# Tuning an antibody against a clostridial MntA antitoxin

A lysine stands on a loop at the heart of this site, offering a binder both a positive tip and a long hydrocarbon stem. It belongs to our target, an MntA family adenylyltransferase antitoxin from a type VII toxin-antitoxin system of Clostridia.

Target sequence: YMMNNTEIIKVIHDIFTRDDIDACYIFGSFLTSRFTEQSDIDIAIVGNIELEDRLYIEGILEEKLNRSIDLVNIEELPKNIQLQIVSRNKKIIFKENENTDRYLYELDTWYKEDYPFWLKLQREMGYEVQ

Starting antibody Fv: VH: QVQLVQSGAEVKKPGASVKVSCKASGYFFLINYIHWVRQAPGQGLEWMGYIKPFDGETKYNEKFKGKATMTSDTSASTAYMELSSLRSDDTAVYYCARIPPSYSGEKSYWGQGTTVTVSS VL: DIVMTQSPSTLSASVGDRVTITCKASQSIDDELAWYQQKPGKAPKLLISDASTLQSGVPSRFSGSGSGTEFTLTISSLQPDDFATYFCQQDYSDTRTFGQGTKLEIK

Predicted starting complex, target first:
């Protein structure tokens, strides 16, 4: 039996409905035409969860969803990747509180003040960027 | 505090075009879709489509393909909707809105509406 | 496309009445449904998300129920401020289709 996307979202929502998680994003192919029965599910969170707890949650999700799960704290990723994740607008959980306000304010500030310089550097190193 | 502020009312003749603006403030503009919704006089709400500010991708209600063109300017935190070849039945209030999926727990936010009147 | 059908189109009621508005979806949308209130000359206001979740600042006399294809909005004791037009809206897909609306009028 294979879960549909709504069932997948509900499982993830139930697992991440916790006091120590302020936001949960799904990124990658999920909710796109490229998402298949073999696709991984990539999850990024805003919250204070230790590595051991993240690995434990990954294991539970992999069992429930019968798929590979990659769970990360979003703030540990490079800023350009964080921007891509939040810009895809695949929020499963989003608490409008001090922590999410701070997080998005800092990312917006980076986009306005640092992103132009980051882009210039990527071009100078010969990388293609969006 | 989240706000969507739209451009003022427009009176146009048939065959003209109009471009409605929607300036966002109080949130990270890039990460949220902007939806456009039409309401003709005495009628219900009609979803027209959305734009993703991040990459400019749009999706249109089939009824409005060729009539509406949605764009955004991320540096100005502003979305635009242009209506072409106006007819009298394009007379309506046009709303921009941020309407997240309800499972996220986020609120929706709407512009004040822009009245477009098409008359000869 | 997901088609949302509301009934009734117009509802006449008195202050203190209990009123119920129904919305049907053309396919299962689980509980991905919102209810909006709109007063003349104003933008729609979100009342209920996810079929039954009451928005902050919305009076407790409003409630929503349903899942799958059939949903209801209930006002338990109608107040003068509640005379308005009500819309359901699906958010199951990335589109945002609305029902045709229900105008709640003073009897």
């Amino acid at each position: 039996y294979m879960m549909n996307n709504t069932e997948i979202i509900k499982v993830i929502h139930d697992i991440f409905t916790r006091d120590d998680i302020d936001a949960c994003y799904i990124f990658g192919s999920f909710l796109t035409s490229r998402f298949t029965e073999q696709s991984d599910i990539d999850i990024a969170i805003v919250g204070n969860i230790e590595l051991e707890d993240r690995l434990y949650i990954e294991g539970i999700l992999e069992e429930k969803l019968n798929r590979s799960i990659d769970l990360v704290n979003i703030e540990e990723l490079p800023k350009n990747i964080q921007l891509q994740i939040v810009s895809r607008n695949k929020k499963i959980i989003f608490k409008e509180n001090e922590n999410t306000d701070r997080y998005l304010y800092e990312l917006d500030t980076w986009y306005k003040e640092d992103y132009p310089f980051w882009l210039k550097l990527q071009r100078e190193m010969g990388y293609e960027v969006q | 505090q989240v706000q969507l502020v739209q451009s003022g009312a427009e009176v146009k003749k048939p065959g003209a075009s109009v471009k409605v603006s929607c300036k966002a403030s109080g949130y990270f503009f890039l990460i949220n879709y902007i939806h456009w919704v039409r309401q003709a006089p005495g009628q219900g709400l009609e979803w027209m489509g959305y734009i993703k500010p991040f990459d400019g991708e749009t999706k249109y209600n089939e009824k409005f393909k060729g009539k509406a063109t949605m764009t955004s300017d991320t540096s100005a935190s502003t979305a635009y909707m242009e209506l072409s070849s106006l007819r009298s039945d394009d007379t309506a209030v046009y709303y921009c809105a941020r309407i997240p999926p309800s499972y996220s727990g986020e609120k929706s936010y709407w512009g004040q509406g822009t009245t477009v009147t098409v008359s000869s | 496309d997901i088609v949302m059908t509301q009934s009734p189109s117009t509802l006449s009621a008195s202050v203190g009445d209990r009123v119920t508005i129904t919305c049907k979806a053309s396919q299962s949308i689980d509980d991905e449904l919102a209810w909006y209130q709109q007063k003349p000359g104003k933008a729609p206001k979100l009342l209920i998300s996810d079929a039954s979740t009451l928005q902050s600042g919305v009076p407790s006399r409003f409630s929503g129920s349903g899942s799958g294809t059939e949903f209801t909005l209930t006002i338990s004791s109608l107040q003068p401020d509640d005379f308005a037009t009500y819309f359901c809206q699906q958010d199951y897909s990335d589109t945002r289709t609305f029902g045709q609306g229900t105008k709640l009028e003073i009897k």

Numbering runs sequentially along each chain, without an antibody scheme. Binder residues are marked VH or VL, and all others are the target's. Every structure and outcome here is a computed estimate, presumably reasonable but never measured.

At the start, that lysine, K91, forms a salt bridge with VH E106 and a hydrogen bond with VH N32. Nearby, VH F28, VH L30, VH I31 and VH F54 cover a largely hydrophobic helical surface.

## 1. VH 30 and VL 92

L to N at VH position 30, with Y to F at VL position 92: a large impairment is predicted. Beforehand, VH L30 rests against target Y111, while VL Y92 only grazes T6. The variant cannot be placed reliably on the target, so contacts cannot explain the loss.

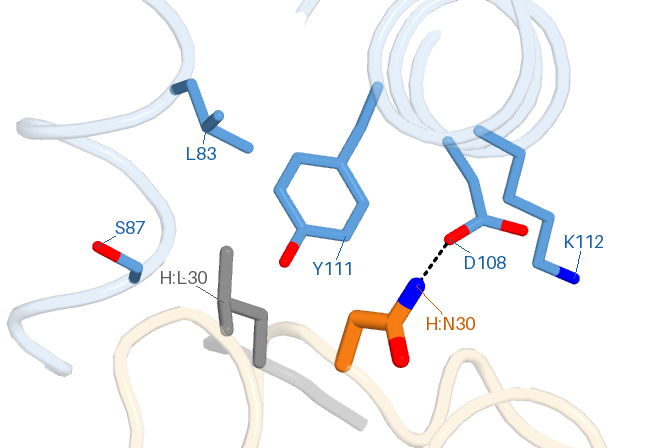
L to N at VH position 30 near target Y111, with the old side chain gray, the new one orange and target residues blue. Each close-up shows one of several predicted models, with close polar atoms joined by dashes; the text follows the consensus of the predictions, so the two can differ.

## 2. VH 54 and VH 107

F to M at VH position 54, with K to Y at VH position 107, is predicted to make the binder far less sticky. VH F54 normally lies against target L83 and S87, and VH K107 brushes E96. Flexible methionine may replace a flat ring poorly, but no dependable complex emerges to support that guess.

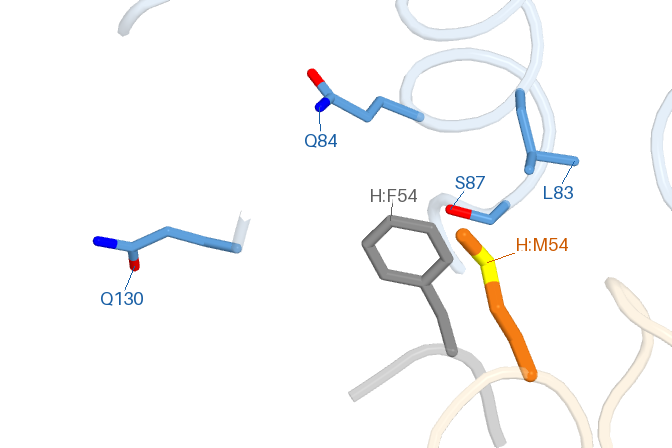
F to M at VH position 54, beside target L83 and S87.

## 3. VH 30 and VH 101

Computed for L to V at VH position 30, with P to S at VH position 101: much tighter binding. Valine keeps the contact with target Y111, and serine lightly touches N89 and K91, where proline has no steady partner. Elsewhere, VH Y103 gains packing against K10, and VL E32 a hydrogen bond to T6.

Removing proline may let CDR-H3 settle more comfortably, though neither substitution is tested alone. Both are carried forward in the best design so far.

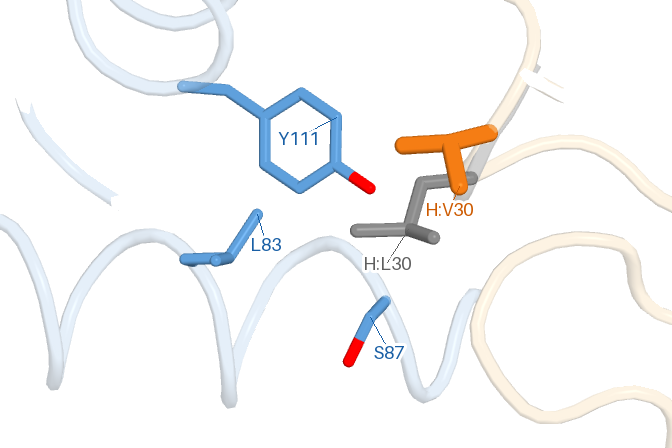
L to V at VH position 30, with target L83, S87 and Y111.

## 4. VH 103

Y to R at VH position 103: a probable wash, by prediction. Tyrosine lies against target T6, I9 and K10; arginine lies against K10 and H13, keeping the backbone hydrogen bond to H13. Its positive charge sits close to K10, a cost perhaps offset by a new salt bridge between VL D30 and that lysine. Tyrosine stays.

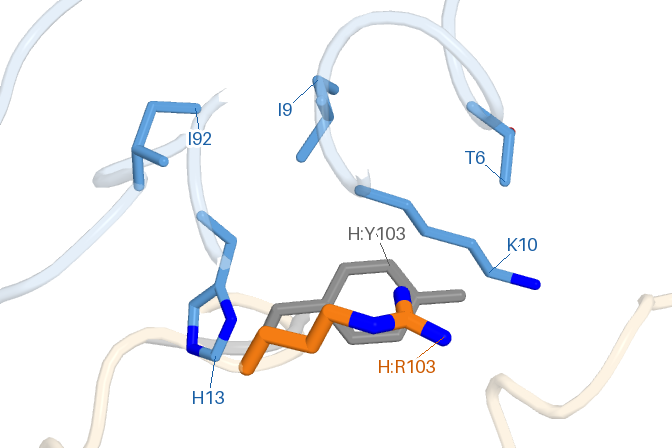
Y to R at VH position 103, among target I9, K10 and H13.

## 5. VH 28 and VH 101

F to Y at VH position 28, with S to R at VH position 101, leaves the modelled binder much less sticky. VH F28 nestles among target L83, L107, D108 and Y111, while VH S101 skims N89 and K91. A buried hydroxyl or a positive charge near K91 could each be costly, but the variant's placement is too uncertain to tell.

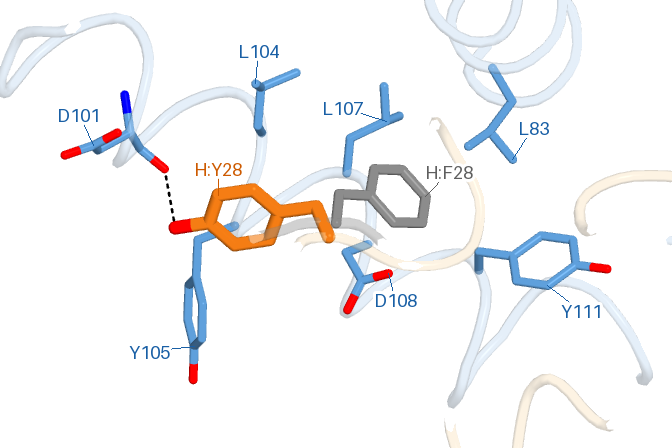
F to Y at VH position 28, with target L83, L107, D108 and Y111.

## 6. VH 32

Computed for N to K at VH position 32: far weaker binding. In the best design so far, this asparagine only brushes target N89 and K91. Lysine brings its positive charge close to that of K91. Because the substitution comes alone, the loss belongs to it, and repulsion is the likely reason.

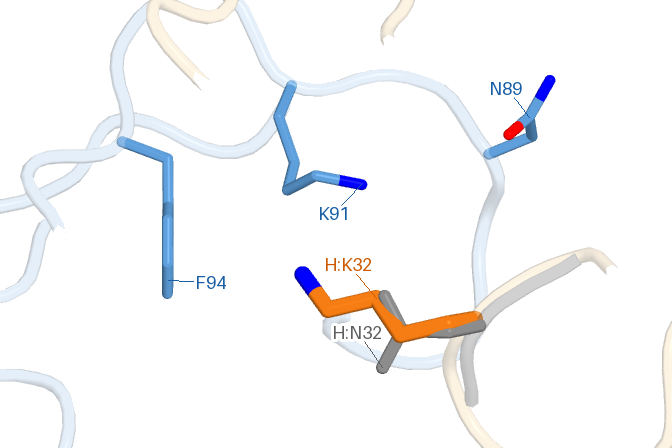
N to K at VH position 32, beside target N89, K91 and F94.

## 7. VH 28 and VH 102

F to Y at VH position 28, with S to G at VH position 102: a large expected impairment. Tyrosine leaves target L83, L107 and Y111 for D101, L104 and Y105, still touching D108 and hydrogen bonding to D101. Glycine gives up serine's faint touch on K91.

Despite new contacts, including a VH R98 salt bridge to E96, VH I31 loses S87 and VL E32 loses T6. The hydroxyl may draw the ring from its hydrophobic seat, although glycine could also loosen CDR-H3.

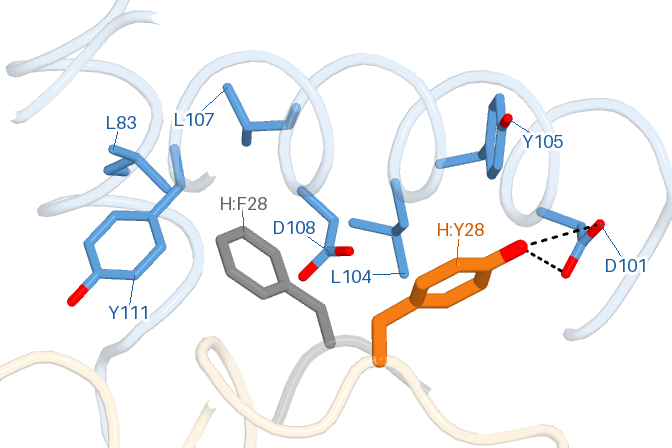
F to Y at VH position 28, with target L83, D101, Y105 and Y111.

## 8. VH 33 and VH 104

Y to W at VH position 33, with S to D at VH position 104, renders the binder less sticky in the prediction. Tryptophan still meets target N89 and adds a hydrogen bond to the S87 backbone. Aspartate touches I93 but loses serine's packing on K91 and its backbone pairing with F94.

VH E106 also ends up near the like-charged E96, while VH Y103 loses K10 and VL E32 loses T6. A displaced CDR-H3 plausibly outweighs the added bond.

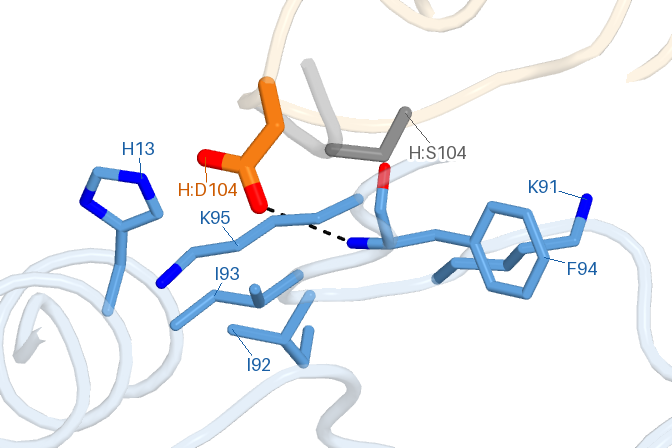
S to D at VH position 104, beside target K91, I93 and F94.

## 9. VH 101 and VH 104

Computed for S to K at VH position 101, with S to T at VH position 104: much weaker binding. Lysine finds no steady partner where serine grazes target N89 and K91. Threonine preserves the K91 contact and F94 backbone bond, and adds I92. VH R98 gains a salt bridge to E96, while VL E32 loses its bond to T6. These modest shifts do not explain so large a drop.

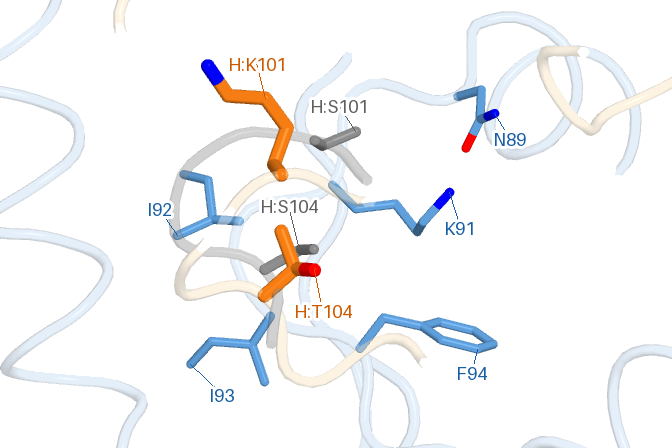
S to K at VH position 101 and S to T at VH position 104, near target K91, I92 and F94.

## 10. VH 103 and VH 104

Y to I at VH position 103, with S to G at VH position 104: a predicted impairment. Isoleucine reaches only target H13, abandoning T6, I9 and K10, and both positions lose their backbone hydrogen bonds. VL D30 and VL E32 also let go of T6. New contacts from VH R98 to E96 and VH S102 to K91 apparently cannot compensate.

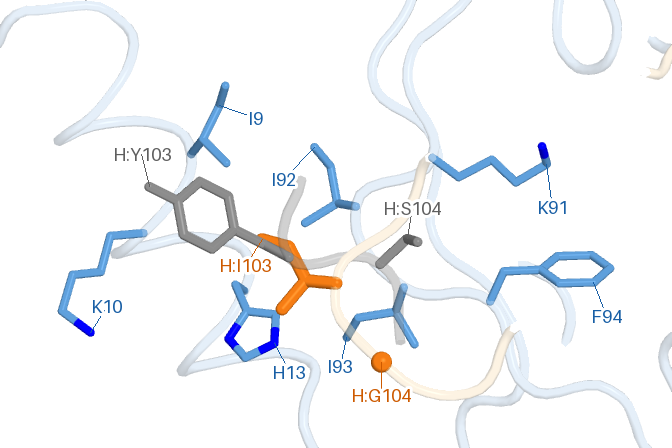
Y to I at VH position 103 and S to G at VH position 104, near target I9, H13 and F94.

## 11. VL 30

D to Y at VL position 30 is expected to make the binder stickier. Aspartate touches target T6 and hydrogen bonds to it. Tyrosine lies against both T6 and N4, moving the hydrogen bond to N4. Its longer reach and broad ring probably cover this edge of the site more fully. The substitution joins the best design so far.

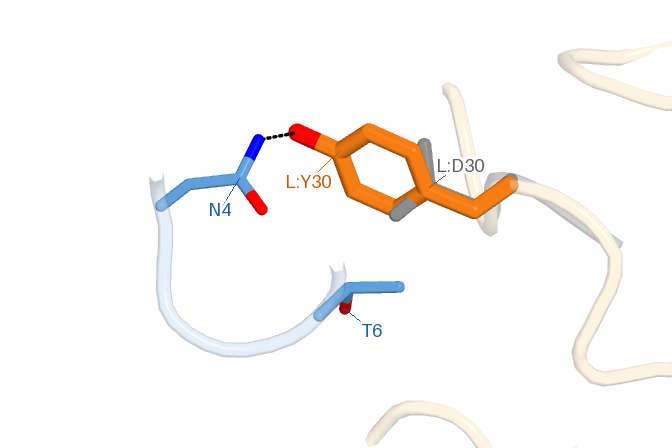
D to Y at VL position 30, beside target N4 and T6.

## 12. VH 31 and VH 32

Computed for I to V at VH position 31, with N to F at VH position 32: tighter binding. Valine keeps target V86 and S87 but releases L104. Phenylalanine takes up L104 and also presses against K91 and F94, replacing asparagine's glancing contacts.

An uncharged ring probably suits the lysine's hydrocarbon stem, and the smaller valine may make room for it. Both substitutions are kept, although VH K52 loses a hydrogen bond to the S87 backbone.

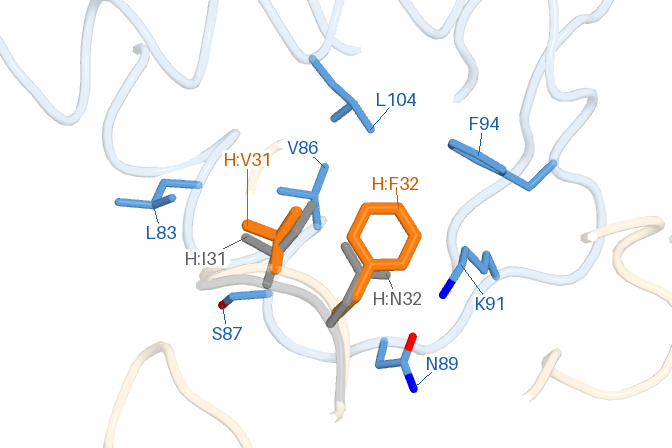
I to V at VH position 31 and N to F at VH position 32, with target V86, K91, F94 and L104.

## 13. VH 101

S to T at VH position 101: an expected wash. Serine only skims target N89 and K91, whereas threonine hydrogen bonds to the K91 backbone. Such a bond may merely replace one with water, bringing little net gain. Serine stays.

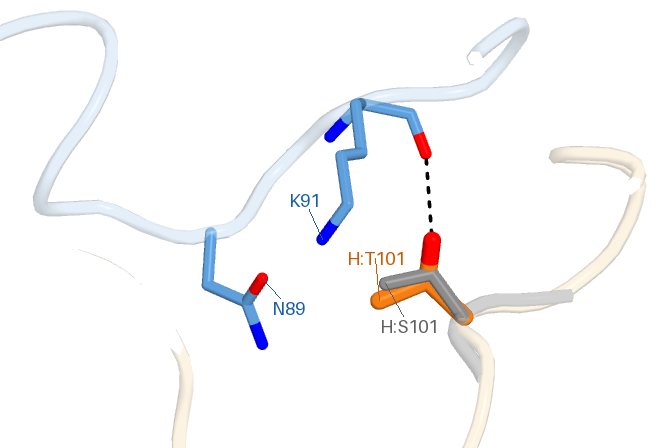
S to T at VH position 101, beside target N89 and K91.

## 14. VH 102

S to Y at VH position 102 leaves the modelled binder about as sticky as before. Serine brushes target K91 and I92, while tyrosine reaches target I9 and L31. VH F54 gains Y111 and VH S104 gains I93. The contacts do not reveal why this extra packing brings no benefit, and serine is retained.

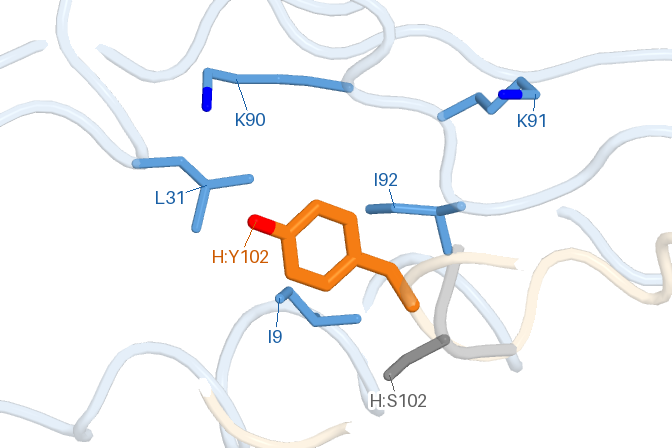
S to Y at VH position 102, with target I9, L31, K91 and I92.

## What this target wants

The best design overall is variant 12, predicted to bind far better than the start. It carries VH V30, VH V31, VH F32, VH S101 and VL Y30.

Final sequence: VH: QVQLVQSGAEVKKPGASVKVSCKASGYFFVVFYIHWVRQAPGQGLEWMGYIKPFDGETKYNEKFKGKATMTSDTSASTAYMELSSLRSDDTAVYYCARIPSSYSGEKSYWGQGTTVTVSS VL: DIVMTQSPSTLSASVGDRVTITCKASQSIYDELAWYQQKPGKAPKLLISDASTLQSGVPSRFSGSGSGTEFTLTISSLQPDDFATYFCQQDYSDTRTFGQGTKLEIK

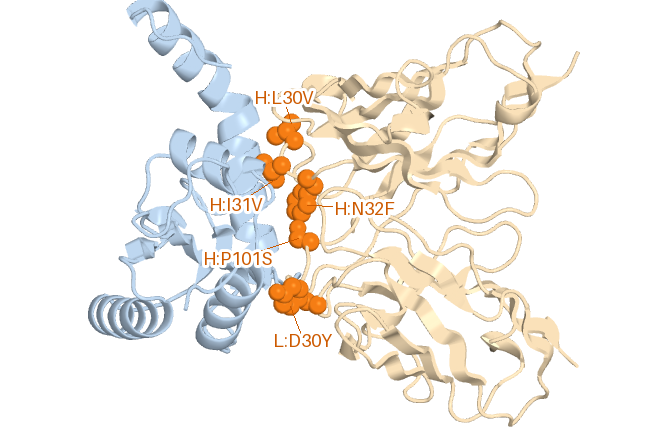
The final complex, with the target pale blue, the binder pale orange and side chains that differ from the start as orange spheres.

The predictions favor a hydrophobic CDR-H1: phenylalanine at VH 28 among target L83, L107 and Y111, valines at VH 30 and VH 31, and phenylalanine at VH 32 against K91, F94 and L104. VH Y33 and VH F54 extend this aromatic cover to N89 and S87.

In CDR-H3, they favor a small polar residue at VH 101, a long side chain at VH 103 that reaches K10, and a preserved backbone bond between VH S104 and F94, with VH E106 answering the charge of K91. At the edge, they favor tyrosine at VL 30 by N4 and a hydrogen bond from VL E32 to T6.

They argue most directly against lysine at VH 32, next to K91. Tyrosine at VH 28, positive residues at VH 101, and aspartate or glycine at VH 104 also look unfavorable, though each appears only alongside another substitution.